Student: The target is an archaeal protein tyrosine phosphatase, ARSC2 (arsC): MVWFINPEHHRGGMRLLFVCVGNTCRSQMAEALAKHKGHEAQSAGTSPGSAVAPEAIEAIGEKGIGMGGQYPKSVDDIDTRGFDRIISMGCGVECPRLPMDDDWGIEDPHGGDVAFYRRTRDKIEGLLDLLE

The starting binder is a nanobody: QVQLQESGGGLVQPGGSLRLSCAASGSIFRILYMGWYRQVPGKERELVATISDSGSTYFADSARGRFTISRGNAKNTVYLQMNNLKPEDTAVYYCWSVAEEEDYAETWGQGTQVTVSS

Where do they meet?

Tutor: At the target's helical residues His36, Ile57, Glu58, Gly61, Glu62 and Lys63, and a glycine-rich loop from Gly64 to Gly69. Numbering is sequential along each chain, rather than by an antibody scheme. Every structure and binding effect here is computed, not measured. Each design is compared with the parent, the best one so far.

Student: Does swapping the binder's Thr50 to Val, in CDR2, make it stick better?

Tutor: No, predicted binding is far worse. Thr50 hydrogen-bonds to the backbone of the target's Glu62, and with Val no reliable pose emerges. Val is similar in size but has no hydroxyl, so that bond probably matters.

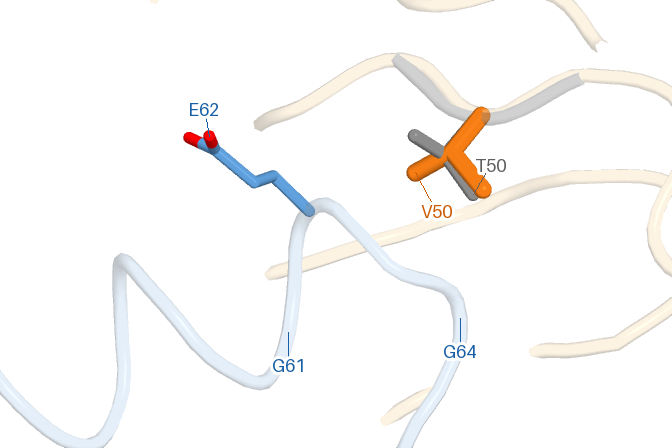
Thr50 to Val, laid onto the parent's pose near Gly61, Glu62 and Gly64, with the old side chain gray, the new one orange and target residues blue. Throughout, dashed lines are the polar contacts of just the one model drawn; a bond that most other predictions lack is treated as absent in the text.

Student: Does Glu106 to Phe, in CDR3, undermine what the parent does well?

Tutor: Yes, severely, in the prediction. Glu106 lies against the target's Ile65 and Gly66 and hydrogen-bonds to the Gly66 backbone. Phe leaves the binder's placement uncertain, perhaps because its ring offers that backbone no polar partner.

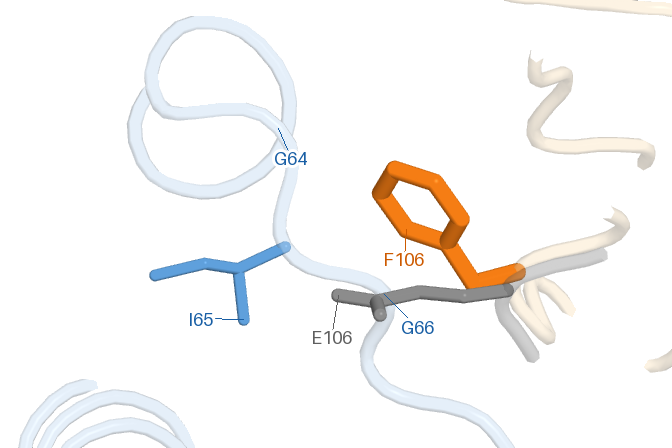
Glu106 to Phe, beside the target's Gly64, Ile65 and Gly66.

Student: After Tyr104 to Arg, also in CDR3, how well does it bind?

Tutor: Probably far less well, as the model finds no convincing complex. Tyr104 rests on the target's Ile57 while its backbone pairs with those of Met67 and Gly68. Arg has the same backbone atoms, so I suspect a flexible, charged side chain poorly replaces the ring against Ile57.

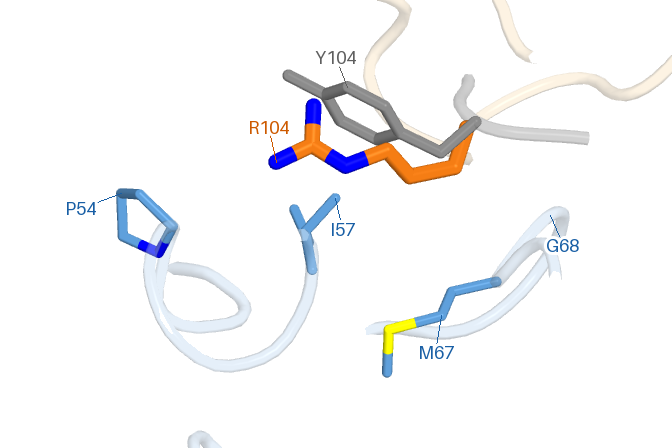
Tyr104 to Arg, overlaid on the parent's pose near the target's Ile57, Met67 and Gly68.

Student: Do Ala105 to Leu and Glu106 to Ser together push affinity up or down?

Tutor: Predicted affinity goes sharply down, and no dependable pose remains. In the parent, Ala105 only grazes the target's Gly68, while Glu106 bonds to Gly66. Leu might crowd the loop, but this pair cannot tell us which swap is responsible.

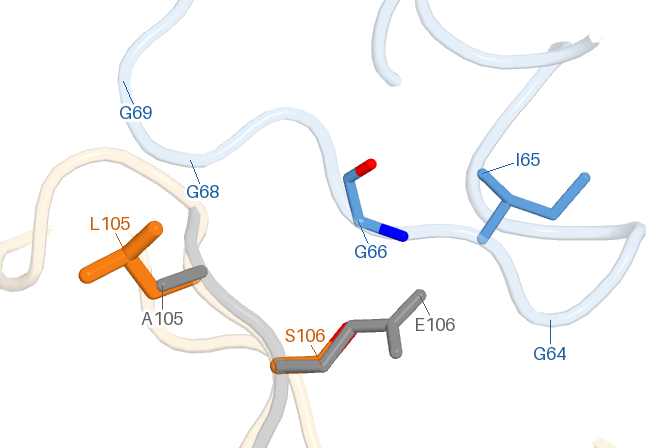
Ala105 to Leu and Glu106 to Ser, overlaid on the parent's pose along the target's Gly64, Gly66 and Gly68.

Student: Should I expect Glu106 to Arg to leave binding intact, or change it?

Tutor: Expect a change for the better. Arg gives up the bond to the target's Gly66, but hydrogen-bonds to His36 and the Gly64 backbone and touches Trp3, Gly64 and Ile65. Its long reach and polar tip plausibly allow this. Elsewhere, the binder's Tyr37 moves its backbone bond from Gly64 to Lys63, and its Tyr58 gains a bond to Glu62. This design becomes the parent.

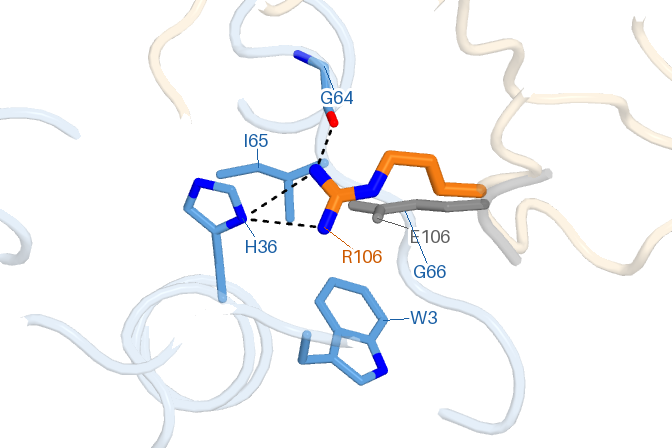
Glu106 to Arg, among the target's Trp3, His36, Gly64 and Ile65.

Student: Does Tyr58 to Glu, in CDR2, disrupt association?

Tutor: Yes, modelled association is weaker. In this parent, Tyr58 leans on the target's Glu62 and hydrogen-bonds to it and to Arg118. Glu loses those contacts and puts a negative charge near Glu62, so repulsion is a likely contributor.

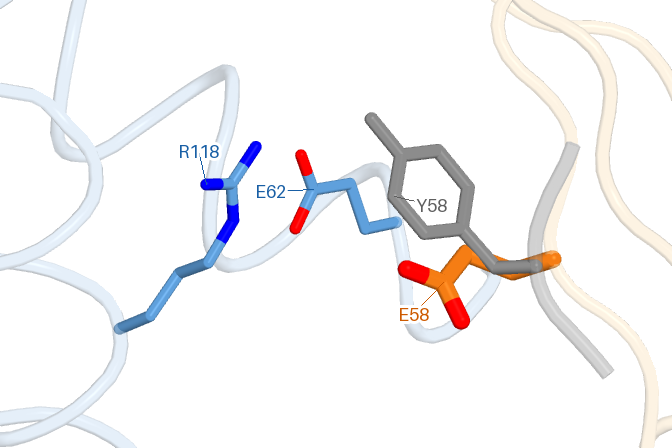
Tyr58 to Glu, near the target's Glu62 and Arg118.

Student: Do Thr50 to Gly and Tyr104 to Trp make the binder stick better?

Tutor: No, computed binding is much worse, with no trustworthy pose. Gly removes the hydroxyl that bonds to the target's Glu62 backbone, and Trp brings a larger ring to where Tyr meets Ile57. Either could be at fault.

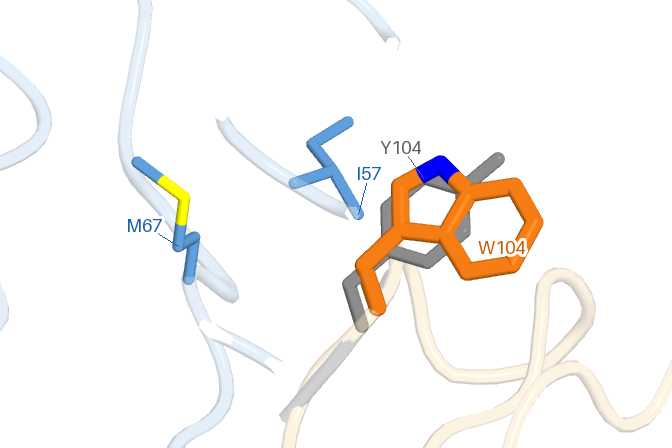
Tyr104 to Trp, beside the target's Ile57 and Met67.

Student: Does Tyr33 to Pro, in CDR1, undermine the parent?

Tutor: Yes, predicted binding falls. Tyr33 covers the target's Glu58 and Gly61, whereas Pro reaches only Gly61. The binder shifts, bringing its Leu32 against Ile57 and its Ser54 into a hydrogen bond with Glu58, while its Tyr58 lets go of Glu62. The new contacts apparently don't repay the losses.

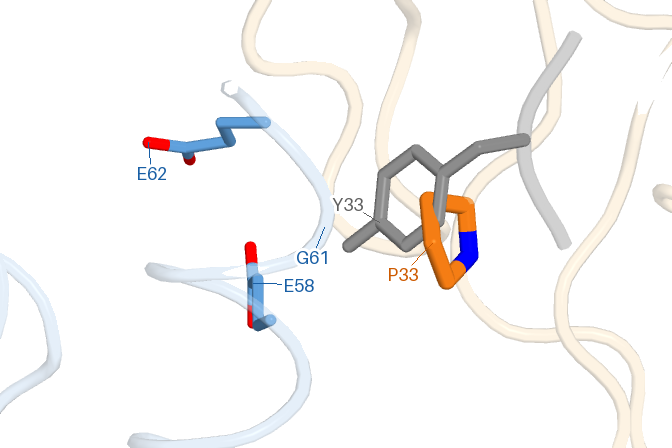
Tyr33 to Pro, facing the target's Glu58, Gly61 and Glu62.

Student: And how well does it bind after Tyr33 to Thr?

Tutor: Probably much less well than the parent, and its pose is unresolved. Like Pro, Thr is short. Having no side chain, the target's Gly61 leaves a flat patch on the helix, which a broad ring may cover better than either.

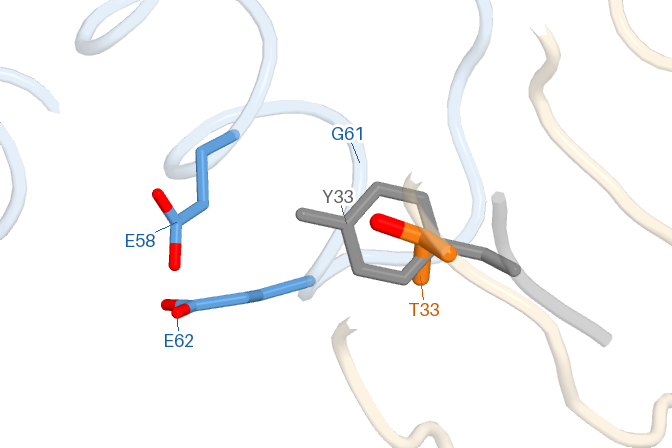
Tyr33 to Thr, with the target's Glu58, Gly61 and Glu62.

Student: Which way do Asp103 to Pro and Ala105 to Gly, both in CDR3, push affinity?

Tutor: Steeply down, by prediction, with no credible pose. Asp103 hydrogen-bonds to the target's Gly69 backbone, and Ala105 brushes Gly66 and Gly68. Pro restricts a backbone and Gly loosens one, so either might unsettle the stretch that pairs with the target's loop.

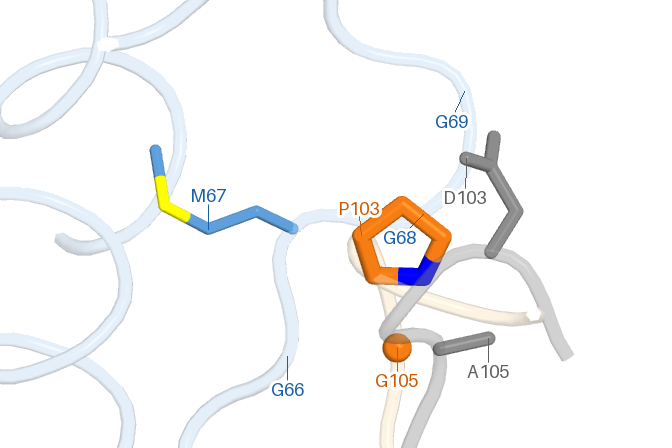
Asp103 to Pro and Ala105 to Gly, overlaid on the parent's pose along the target's Gly66 to Gly69.

Student: Should Asp103 to Asn with Arg106 to Phe leave binding intact?

Tutor: No, expect a large change for the worse, with the binder's position again in doubt. Asn removes the charge from the residue bonding to the target's Gly69, and Phe cannot make Arg's bonds to His36 and Gly64. Phe106 fared badly alone, which makes it the likelier suspect, though Asn is untested by itself.

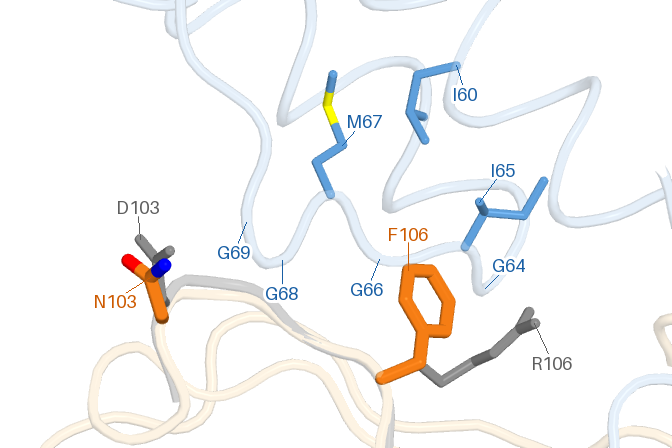
Asp103 to Asn and Arg106 to Phe, overlaid on the parent's pose along the target's Gly64 to Gly69.

Student: Do Tyr104 to Phe and Arg106 to Ser disrupt association?

Tutor: No, modelled association is strongly promoted, and this becomes the parent. Phe keeps the contact with the target's Ile57, and its backbone now pairs with Gly68 as well as Met67. Ser gives up Arg's contacts but restores the hydrogen bond to the Gly66 backbone. The binder's Tyr37 and Leu47 also re-engage Gly64.

A closer fit along the loop may explain the gain, but neither swap can take sole credit. Ser106 also appeared in the poor design with Leu105, so its effect seems to depend on its neighbours.

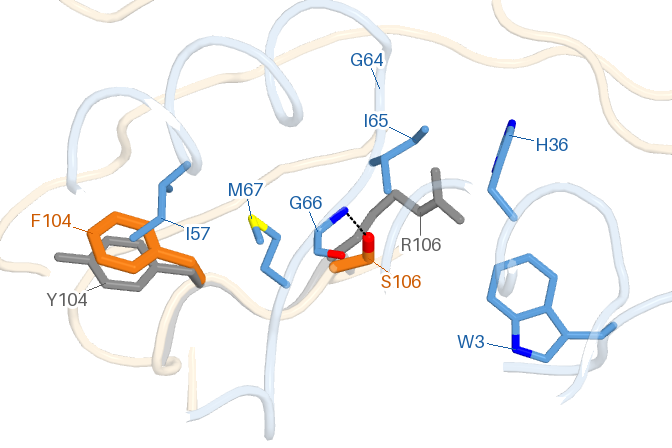
Tyr104 to Phe and Arg106 to Ser, near the target's Ile57, Gly66 and Met67.

Student: Does Tyr33 to Phe make it stick better?

Tutor: Yes, predicted binding improves, so this is the new parent. Phe still covers the target's Glu58, Gly61 and Glu62, while losing Tyr's hydrogen bond to the Glu58 backbone. Together with the Pro and Thr results, this suggests that the ring matters and the hydroxyl is dispensable. The contacts don't explain the gain itself.

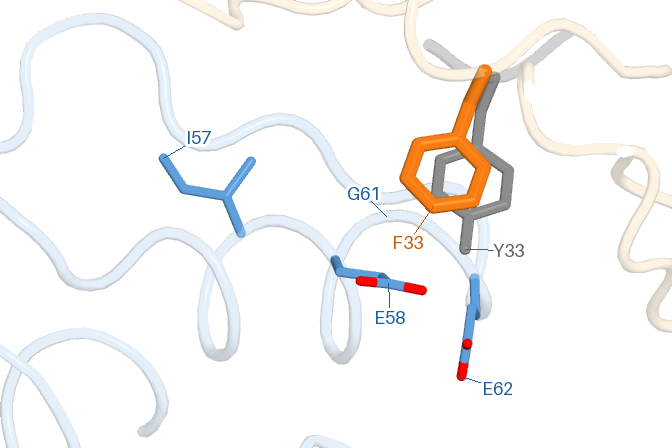
Tyr33 to Phe, against the target's Glu58, Gly61 and Glu62.

Student: Does Val98 to Ile, in CDR3, undermine that?

Tutor: No, it keeps pace in the prediction. Val only skims the target's Ile65 and Gly66. Ile adds a faint touch on Gly61, while the binder's Trp96 loses its contact there. That looks like an even trade, and Val stays.

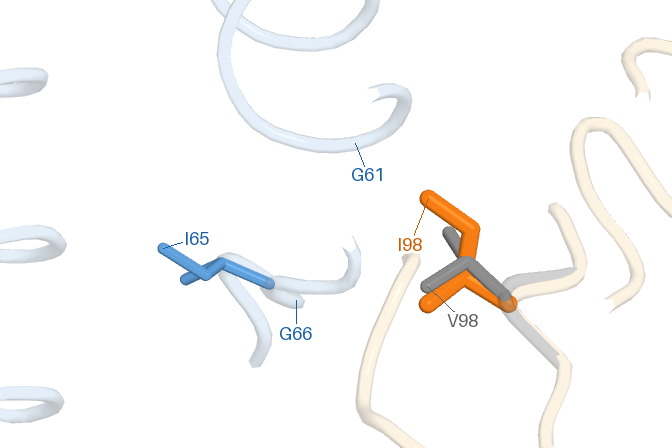
Val98 to Ile, near the target's Gly61, Ile65 and Gly66.

Student: After Thr50 to Asn and Phe104 to Ile, how well does it bind?

Tutor: Probably far less well, and the model cannot place it with confidence. Asn is polar but may not reproduce Thr's bond to the target's Glu62 backbone. Ile is hydrophobic but lacks the flat ring that meets Ile57. Their effects cannot be separated.

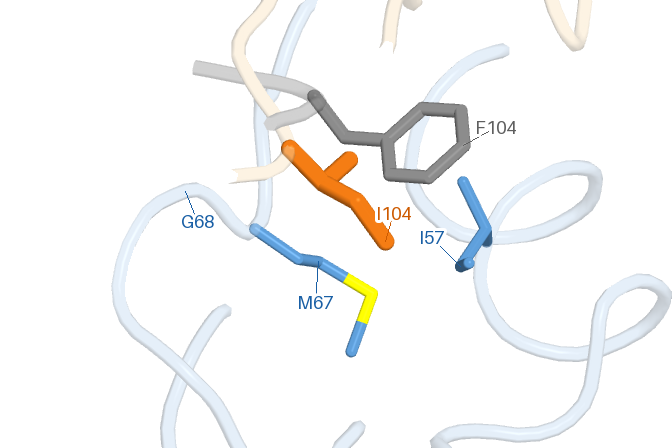
Phe104 to Ile, beside the target's Ile57, Met67 and Gly68.

Student: Which design is best overall?

Tutor: The one that takes the start and swaps Tyr33 to Phe, Tyr104 to Phe and Glu106 to Ser. It is predicted to bind far better than the start, with a confidently modelled interface: QVQLQESGGGLVQPGGSLRLSCAASGSIFRILFMGWYRQVPGKERELVATISDSGSTYFADSARGRFTISRGNAKNTVYLQMNNLKPEDTAVYYCWSVAEEEDFASTWGQGTQVTVSS

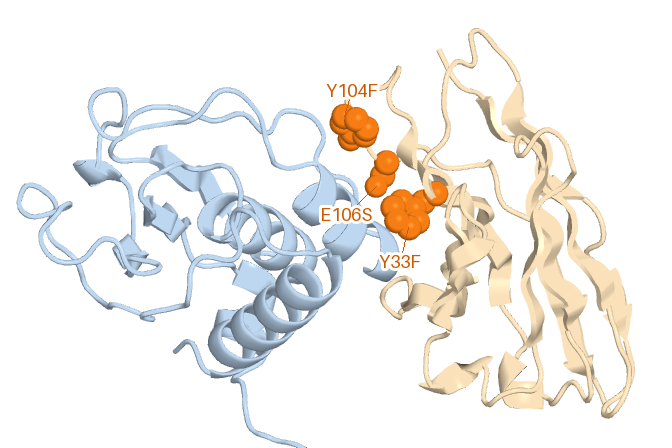
The whole final complex, with the target pale blue, the binder pale orange and the side chains that differ from the start as orange spheres.

Student: So what does this target want from a binder?

Tutor: The predictions favor flat rings against its helix and hydrogen bonds to its exposed backbone. On the binder, that means Phe33 over Gly61, and Phe104 against Ile57 with its backbone paired to Met67 and Gly68. Thr50, Asp103 and Ser106 bond to the backbones of Glu62, Gly69 and Gly66, respectively. Position 106 seems to want a polar group, with Arg also workable. The binder's Tyr37, Leu47, Tyr58 and Trp96 complete the interface around the target's Lys63, Gly64 and Ile65, though of these only Tyr58 was varied.

The predictions disfavor short side chains at 33, Val at 50, a negative charge at 58, Arg at 104 and Phe at 106. Other replacements at 50, 103 and 105, and Trp or Ile at 104, fared badly only in pairs, so the case against each is less certain.